# Fitting an antibody Fv to a DUF5678 domain

A surface that mixes greasy side chains with charges of both signs poses an awkward chemical problem. A binder must cover the nonpolar patches while leaving each nearby charge either a partner or access to water. Our target, a DUF5678 domain-containing protein from unclassified Candidatus Altiarchaeales, presents such a surface across helices, a strand and loops. All structures and outcomes here are computed, with the effect of each edit inferred from a predicted interface rather than measured.

Target sequence: MTEEFLYFKRHLSELEKRYGGEVIAISDKKVIAHGKDMNKVYEDARTIVGNKHIFVTEIPKEKELLIL

Starting Fv: VH: QVQLQESGPGLVKPSETLSLTCTVSGGSISIGLYWWTWIRQSPGKGLEWIGHINYLGNINYNPSLKSRLTISIDTSKTQFSLKLSSVTAADTAIYYCVRSDYRGISDIWGQGTMVTVSS VL: DIQMTQSPSSLSASVGDRVTITCQASQDIESFLNWYQQKPGKAPKLLIYDATNLQTGVPSRFSGSGSGTDFTFTISSLQPEDIATYFCQHRYTLLPAFGGGTKVEIK

In silico complex, binder last:
């Protein structure tokens, strides 16, 4: 649980650049699935890792980051 | 502007279930950028994070409360909710609903609602 | 669990004074620390995120510094409207914790 969130925070700039405007799923200290549809990304990630904890979030586009 | 408003009974008897709802207005709750969060504040414990939920229903709970906690989200009503079972006087607090962004930063808070646990 | 020790618990200062508040984390939390202002009867308001970043609309007299375990919040010139309790909060884990608060008063 905490490890996925730490991975996310530590790599936030890279993830924002690479996956802006997409949803990502993190498990085992890596991005294991990504795409535009959050349900699809979650299903793909669950298929890959089974019962392991998955951290899923949207990543805003660069313009949206300025609003936040 | 996005606004959050807590609602629910201000008085709950010991051993019963505290039930609160947060209504989100001025924006959508069905955005994966946000975690919909509950935080409470009491004179004895100060500010205490309770738990949060995203619009897919992913949840994290404070481990000290987890056995008594349920957080849920209703995207059609633009609401998320808190249930805390088996309450005692230690659960008396001001309860805030809070929007936390994808980074974990809590930028929008409701005004808070006082819940007193008393006979 | 990560504990946040905030000091002082209260202080009194004159208008125009420089005010400094500290937080110490029980372990290295990098720069994942926020500062909040809470005026009486109101919800907390985010002032500073990730140790040093000023939230939009927050006056420039507020600042934050530090990393690792030791963090400082500063009001460069205290104003009457700054009477409040100030809290630090780590966001290093999915169980964020708050400091005990510092009540700031005008003497």
């Amino acid at each position: 649980m905490t490890e996925e969130f730490l991975y996310f925070k530590r790599h936030l700039s890279e993830l924002e650049k690479r996956y802006g405007g997409e949803v990502i799923a993190i498990s085992d200290k890596k991005v294991i699935a990504h795409g535009k549809d959050m349900n699809k990304v979650y299903e793909d990630a669950r298929t890959i890792v089974g019962n392991k904890h998955i951290f899923v979030t949207e990543i805003p586009k660069e313009k949206e980051l300025l609003i936040l | 502007q996005v606004q959050l408003q807590e609602s629910g009974p201000g008085l709950v008897k010991p051993s019963e279930t505290l039930s609160l709802t947060c209504t989100v207005s001025g924006g959508s709750i069905s955005i994966g950028l946000y975690w919909w969060t509950w935080i409470r504040q009491s004179p004895g414990k100060g500010l205490e994070w309770i738990g949060h939920i995203n619009y897919l229903g992913n949840i994290n709970y404070n481990p000290s409360l987890k056995s008594r906690l349920t957080i849920s989200i209703d995207t059609s009503k633009t609401q998320f909710s808190l249930k805390l079972s088996s309450v005692t006087a230690a659960d008396t607090a001001i309860y805030y609903c809070v929007r936390s962004d994808y980074r974990g930063i809590s930028d929008i808070w409701g005004q808070g609602t006082m819940v007193t646990v008393s006979s | 669990d990560i504990q946040m020790t905030q000091s002082p618990s209260s202080l009194s200062a004159s208008v125009g004074d420089r005010v400094t508040i500290t937080c110490q984390a029980s372990q290295d939390i990098e720069s994942f620390l926020n500062w909040y202002q809470q005026k009486p009867g109101k919800a907390p308001k985010l002032l500073i995120y990730d140790a040093t970043n000023l939230q939009t609309g927050v006056p420039s007299r507020f600042s934050g510094s530090g990393s690792g375990t030791d963090f400082t919040f500063t009001i460069s010139s205290l104003q009457p409207e700054d009477i409040a309790t100030y809290f630090c909060q780590h966001r290093y884990t999915l169980l964020p914790a708050f400091g005990g608060g510092t009540k700031v008063e005008i003497k």

HC and LC mark the binder's heavy and light chains, each numbered sequentially. In the starting model, the LC lies against the target's N-terminal helix, while the HC reaches the region around target E58, the helix carrying M38 and the C-terminal tail. Each mutant is made from, and compared with, the best design so far, which we call the baseline.

## LC R91→S

LC R91, in CDR-L3, forms a backbone hydrogen bond with target K9, but also holds its positive charge close to that lysine. LC R91→S is expected to improve binding greatly.

The serine only grazes target F5 and K9. Meanwhile, HC R103 gains a backbone hydrogen bond with K9 and LC Y92 loses one. The likely benefit is relief of repulsion between like charges. This mutant becomes the baseline.

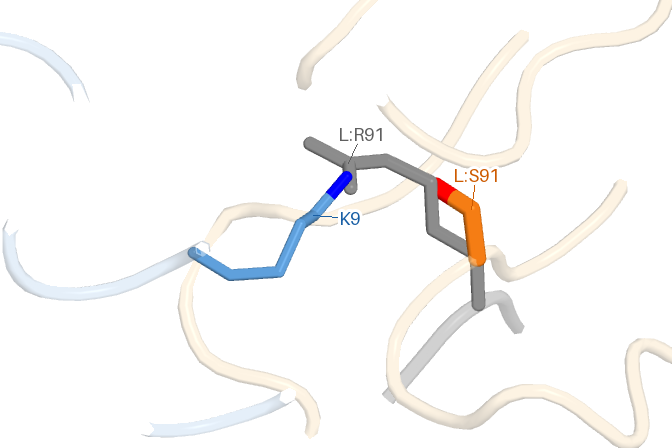
LC R91→S beside target K9, with the old side chain in gray, the new one in orange and target residues in blue. Dashes in these pictures mark polar contacts in a single prediction; the text counts only contacts that most of the models share.

## HC W35→Y / LC L94→M

HC W35, in CDR-H1, brushes target F55, and LC L94, in CDR-L3, rests on target F5. In complex with the target, this double mutant is predicted to be roughly affinity-neutral.

The tyrosine lightly touches target F55 and V56, while the methionine reaches both F5 and F55. Several contacts form elsewhere too, without a net benefit. Both edits preserve the general character of the side chain, which may explain the tolerance. Neither is kept.

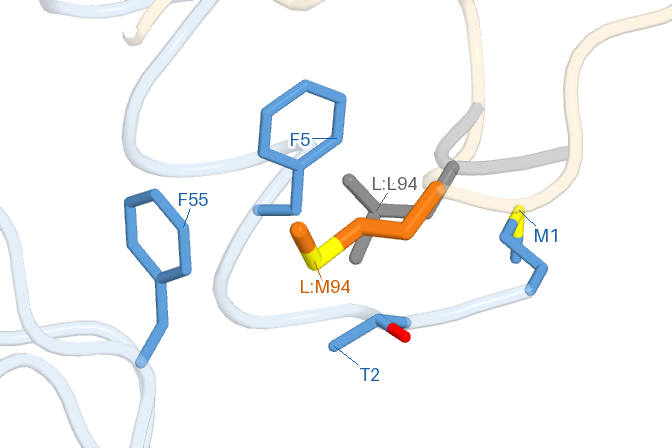
LC L94→M with target M1, T2, F5 and F55.

## HC R103→P / LC E30→F

HC R103, in CDR-H3, has its backbone hydrogen bond with target K9 and lies against L12. LC E30, in CDR-L1, forms a salt bridge with target R10. Relative to the baseline, the pair lowers predicted affinity.

The Fv adopts a different pose, in which the proline has no stable contact and the phenylalanine meets target G50 and N51. Giving up two polar anchors plausibly unsettles the original arrangement, though we cannot divide the cost between them. The baseline stands.

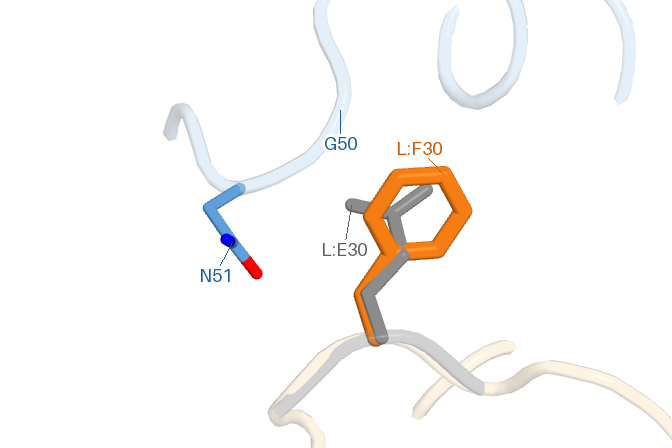
LC E30→F near target G50 and N51, with the old binder laid onto the new pose.

## LC L94→P

This edit changes only the CDR-L3 leucine that covers target F5. In modelled binding, LC L94→P makes the binder inferior to the baseline.

Proline touches target M1 as well as F5, and LC S91 gains a hydrogen bond to K9, so the contacts do not explain the decline. Proline's ring restricts the backbone and removes its amide hydrogen, which may suit this loop poorly. Leucine stays.

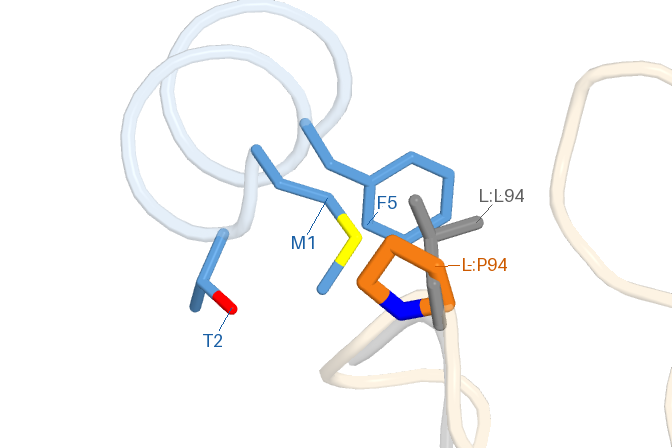
LC L94→P with target M1, T2 and F5.

## LC F32→Q / LC L94→M

LC F32, in CDR-L1, lies against target K9, while LC L94 covers F5. Together, these edits are expected to weaken binding severely.

The model no longer places the Fv with confidence, so there are no new contacts to interpret. Methionine at LC 94 was tolerated in another pairing, which casts suspicion on the glutamine without isolating it. An aromatic ring can shelter a lysine's hydrocarbon stem in a way that a polar amide may not. Both edits are dropped.

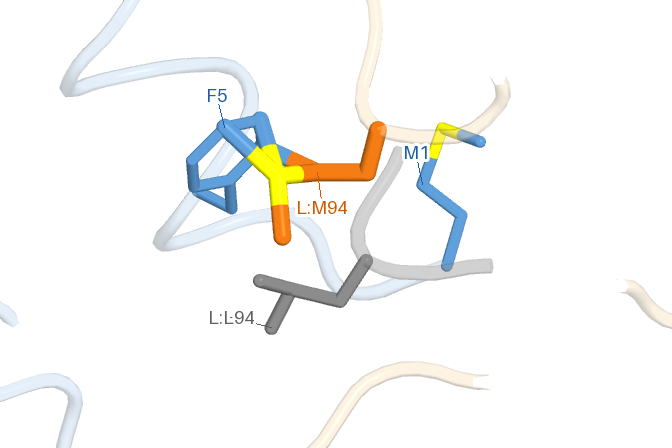
LC L94→M with target M1 and F5.

## HC L33→A / HC R103→F

HC L33, in CDR-H1, makes only glancing contact with target T57 and E58 in this baseline. HC R103 engages target K9 and L12. For the complex, the double mutant is computed to be strongly affinity-reducing.

Again, no reliable binding arrangement emerges. Alanine removes nonpolar bulk, and phenylalanine replaces a flexible cation with a rigid ring. Either or both could be responsible, and neither is carried forward.

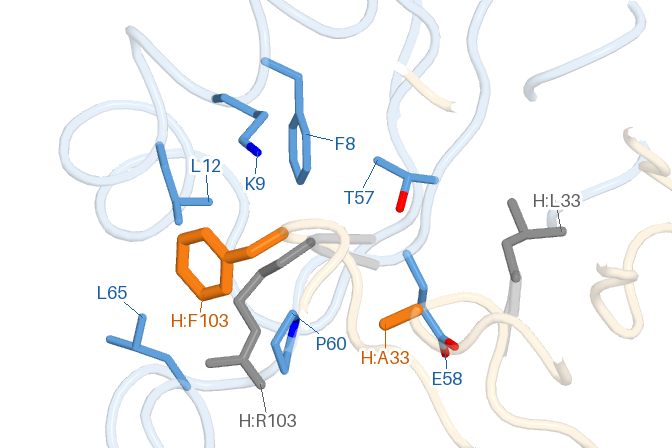
HC L33→A / HC R103→F with target F8, K9, L12, T57, E58, P60 and L65.

## HC D101→N

HC D101 sits in CDR-H3 and has no persistent contact with the target. Compared with the baseline, HC D101→N raises predicted affinity.

The asparagine makes no lasting contact either, but the pose shifts. HC R103 gains a salt bridge with target E16, LC F32 reaches L12, and LC Y92 hydrogen-bonds to R10. In exchange, HC Y102 leaves target L12 and LC E30 loses its bridge to R10. Removing a nearby negative charge may free HC R103 to pair with the target, an indirect effect. This mutant is the new baseline.

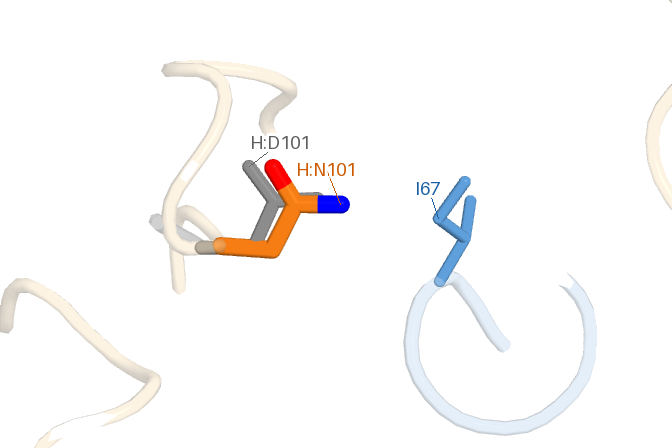
HC D101→N with target I67.

## HC L33→I / HC I59→T

In the shifted pose, HC L33 lies on target E58 and P60. HC I59, in CDR-H2, has no regular target partner. In terms of predicted binding, the pair makes the binder superior to the baseline.

The isoleucine contacts target E58, and the threonine remains uninvolved. Elsewhere, HC L56 reaches target N39 and HC Y102 reaches T57. The two β-branched residues may subtly reseat the HC loops, but their contributions cannot be separated. Both enter the baseline.

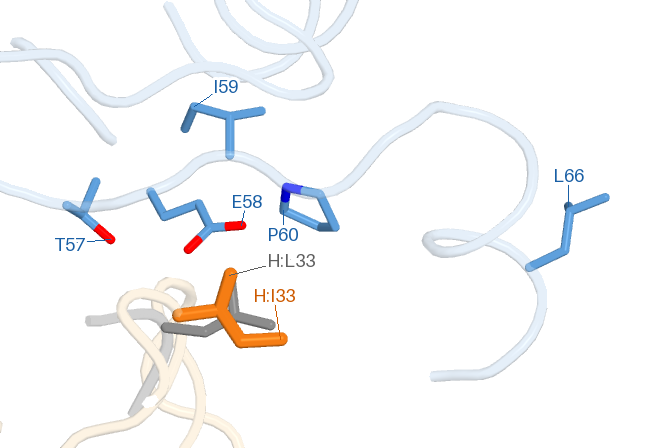
HC L33→I with target T57, E58, I59, P60 and L66.

## LC Y92→F

LC Y92, in CDR-L3, rests on target L6 and K9 and hydrogen-bonds to R10. LC Y92→F is expected to leave binding about as it is.

Phenylalanine lacks the hydroxyl and loses the hydrogen bond, yet its ring lies against all three target residues. Nonpolar contact seems to be what counts here, perhaps because an exposed hydrogen bond offers little over bonding to water. The baseline retains tyrosine.

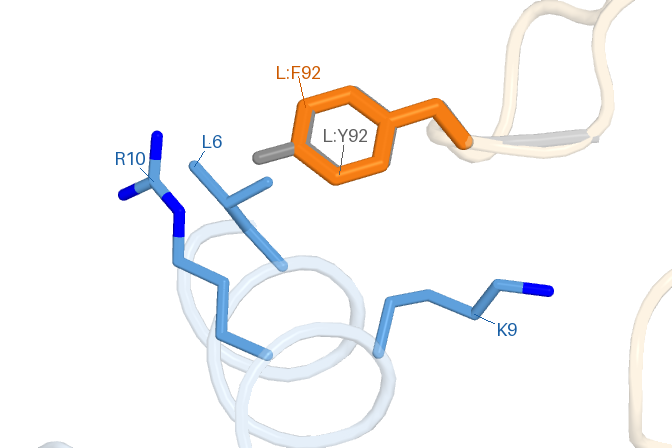
LC Y92→F with target L6, K9 and R10.

## LC L94→P on the updated baseline

LC L94 now covers both target M1 and F5. In this setting, the proline mutant is predicted to be sharply affinity-reducing.

Proline keeps both contacts, but the interface changes farther away. HC G32 loses its backbone-to-backbone hydrogen bond with target E58, and HC L56 leaves N39 and Y42. New contacts from HC N60 to target M1 and HC Y102 to L12 apparently fail to compensate. Both proline mutants fit the idea that constraining CDR-L3 here disturbs how the Fv sits. Leucine is kept.

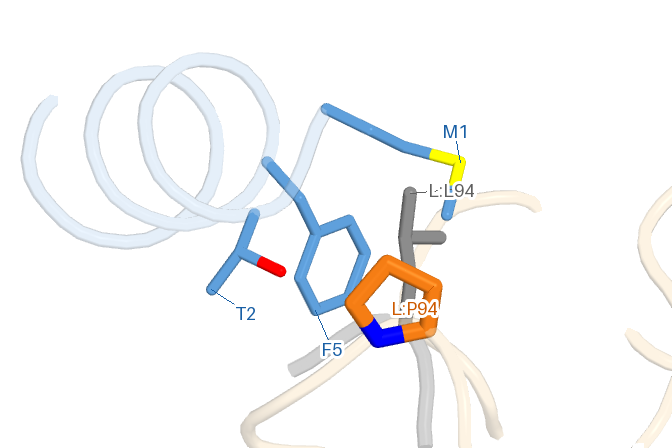
LC L94→P in the updated design, with target M1, T2 and F5.

## HC S100→T / LC P96→F

Neither HC S100, in CDR-H3, nor LC P96, in CDR-L3, consistently touches the target. Measured against the baseline in the model, the pair raises predicted affinity.

The threonine still has no steady partner, and the phenylalanine just skims target F5. HC G32 gains a backbone hydrogen bond with target T57, HC Y102 returns to L12, and LC E30 recovers its salt bridge with R10. Contacts lapse between HC W35 and target F55, HC Y102 and T57, and LC F32 and L12. The benefit probably comes from repositioned loops, although neither edit can be credited alone. Both join the baseline.

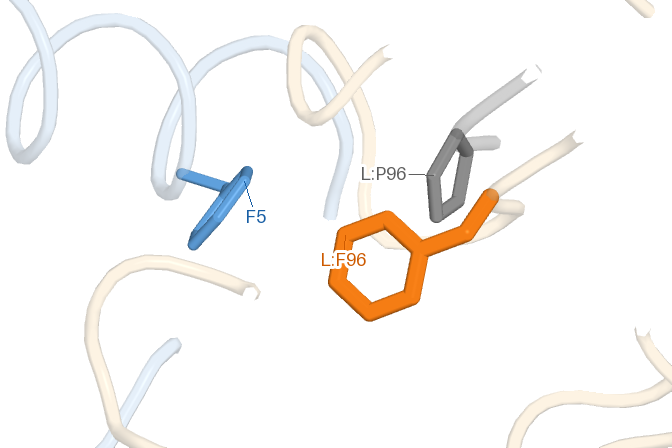
LC P96→F beside target F5.

## HC I33→D

HC I33 lies against target E58 and P60 in this baseline. For modelled binding, HC I33→D leaves the binder far inferior.

Aspartate touches the same residues, but puts a negative charge next to the glutamate. Repulsion is one plausible cost, and the loss of a nonpolar partner for the proline ring is another. The edit is discarded.

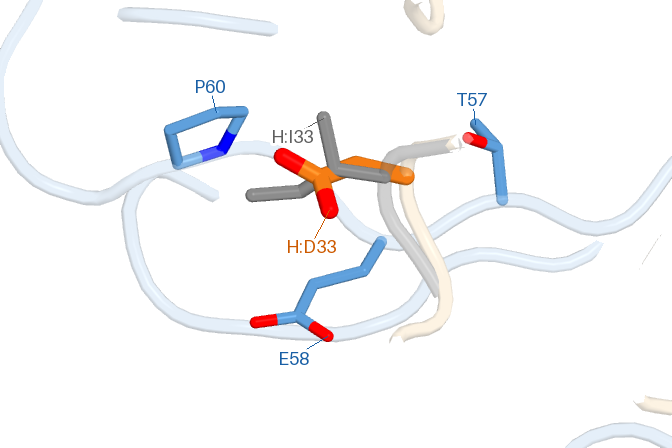
HC I33→D with target T57, E58 and P60.

## HC I33→N

The same isoleucine, resting on target E58 and P60, now gives way to an uncharged amide. HC I33→N is expected to weaken binding greatly.

Asparagine also keeps both contacts, so charge repulsion cannot be the whole explanation at this position. Both replacements are small and polar, suggesting that P60 and the stem of E58 need hydrocarbon cover. Isoleucine remains.

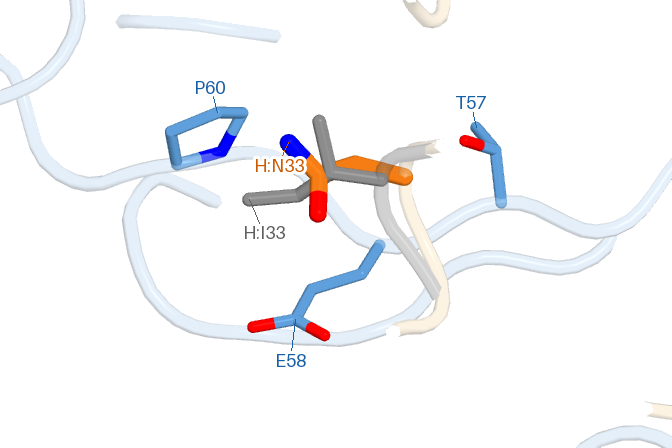
HC I33→N with target T57, E58 and P60.

## HC I105→M

HC I105, in CDR-H3, makes no sustained contact with the target. In the complex, the methionine mutant is computed to be affinity-reducing.

Methionine finds no partner either, so the contacts leave this result unexplained. A branched side chain might support the loop better than a flexible one. The baseline is unchanged.

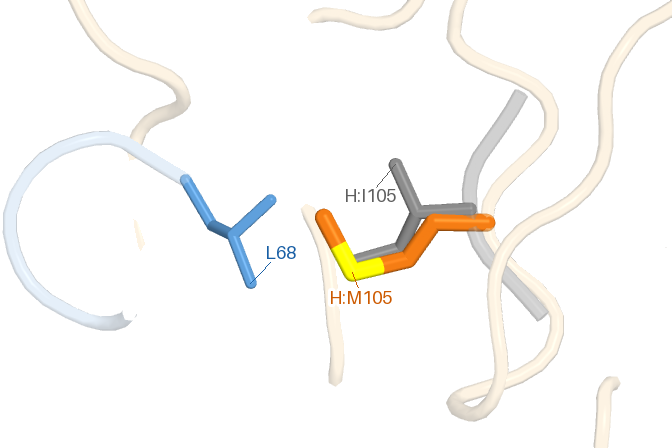
HC I105→M with target L68.

## HC Y55→F / LC F32→V

HC Y55, in CDR-H2, lies on target M38, while LC F32 spans target L6 and K9. Against the baseline, these edits lower predicted affinity substantially.

The new HC phenylalanine keeps M38, but the valine reaches only K9. LC S91 loses its hydrogen bond to K9 and LC L94 leaves target F55, although LC Y92 gains a hydrogen bond to R10. Both mutants that remove the LC F32 ring fare badly, which suggests that it matters, but each carries a second edit. This pair is not kept.

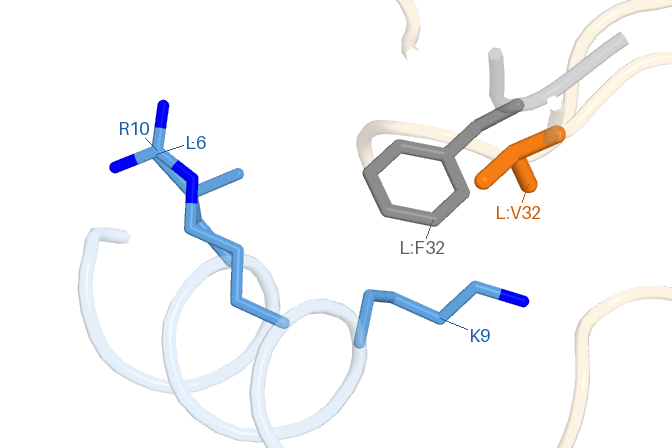
LC F32→V with target L6, K9 and R10.

## HC L56→P

HC L56, in CDR-H2, fits against target M38, N39 and Y42 along one helix. In predicted binding, HC L56→P makes the binder much inferior to the baseline.

Proline retains only M38. Its side chain curls back onto the backbone, so it probably lacks the reach to cover this patch and may also distort the loop. Leucine stays in place.

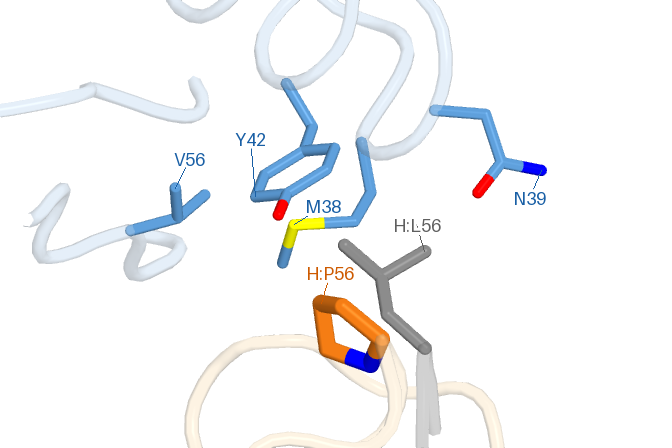
HC L56→P with target M38, N39, Y42 and V56.

## HC Y102→S

HC Y102, in CDR-H3, nestles among target F8, L12, E16, P60 and L65 and hydrogen-bonds to E16. HC Y102→S is expected to weaken binding drastically.

Serine touches only F8, and HC L56 also loses target N39. Tyrosine appears to do two jobs, filling a largely nonpolar site with its ring and carrying a hydroxyl out to the glutamate. Serine is too short for either, and is not adopted.

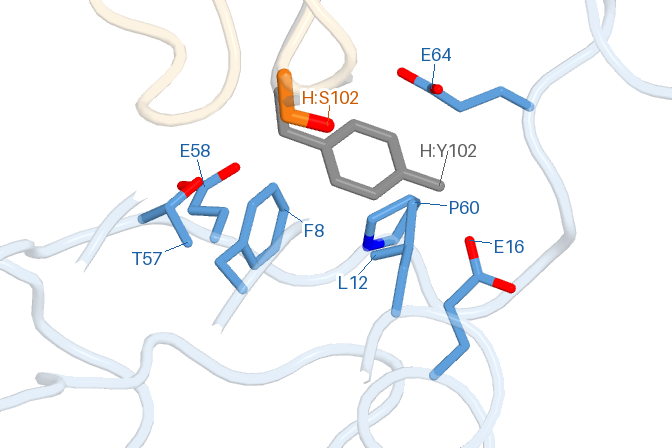
HC Y102→S with target F8, L12, E16, T57, E58, P60 and E64.

## HC G32→Y

HC G32, in CDR-H1, uses its backbone to hydrogen-bond with target T57 and E58, including a bond to the E58 backbone. For the complex, the tyrosine mutant is predicted to be strongly affinity-reducing.

Tyrosine leans on both residues, but the hydrogen bonds disappear. HC Y55 also loses target M38, and HC L56 loses N39 and Y42. Glycine probably permits a close approach to the strand that a bulky side chain prevents, so the baseline keeps it.

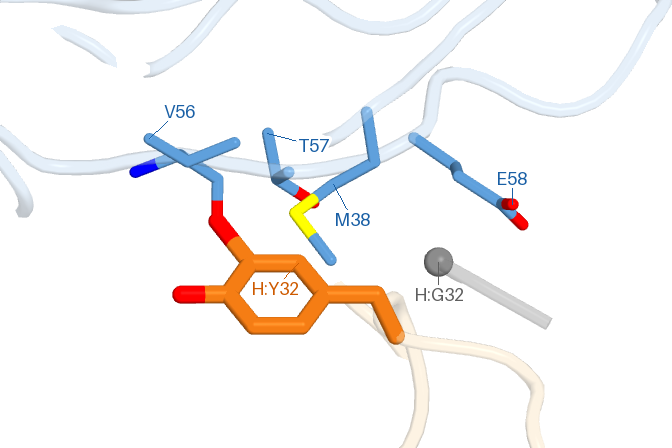
HC G32→Y with target M38, V56, T57 and E58.

## What this target wants

The best design carries LC R91→S / LC P96→F and HC L33→I / HC I59→T / HC S100→T / HC D101→N. Its interface is modelled with confidence, and its predicted binding is far better than that of the starting Fv.

Final Fv: VH: QVQLQESGPGLVKPSETLSLTCTVSGGSISIGIYWWTWIRQSPGKGLEWIGHINYLGNTNYNPSLKSRLTISIDTSKTQFSLKLSSVTAADTAIYYCVRTNYRGISDIWGQGTMVTVSS VL: DIQMTQSPSSLSASVGDRVTITCQASQDIESFLNWYQQKPGKAPKLLIYDATNLQTGVPSRFSGSGSGTDFTFTISSLQPEDIATYFCQHSYTLLFAFGGGTKVEIK

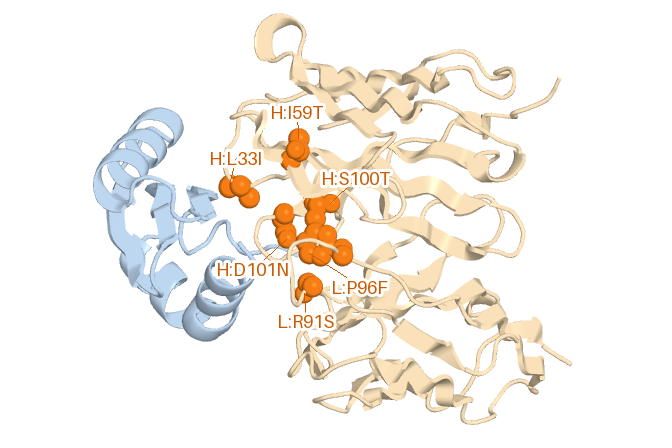
The whole final complex, with the target in pale blue, the binder in pale orange and side chains that differ from the start as orange spheres.

On the HC, the predictions favor tyrosine at 102 for the site bounded by target F8, L12, E16, P60 and L65. They favor glycine at 32 against the strand, a branched hydrocarbon at 33 over target E58 and P60, and leucine at 56 along the M38 helix. Away from direct contact, they prefer asparagine to aspartate at 101 and isoleucine to methionine at 105.

On the LC, they favor a small neutral residue at 91 beside target K9, either tyrosine or phenylalanine at 92 over L6, and a nonpolar chain such as leucine at 94 over F5. The ring of LC F32 and the salt bridges from LC E30 to target R10 and HC R103 to target E16 also look worth keeping, although those positions were changed only in double mutants.

The predictions argue against a positive charge at LC 91, small polar residues at HC 33 or 102, bulk at HC 32, and proline at HC 56 or LC 94.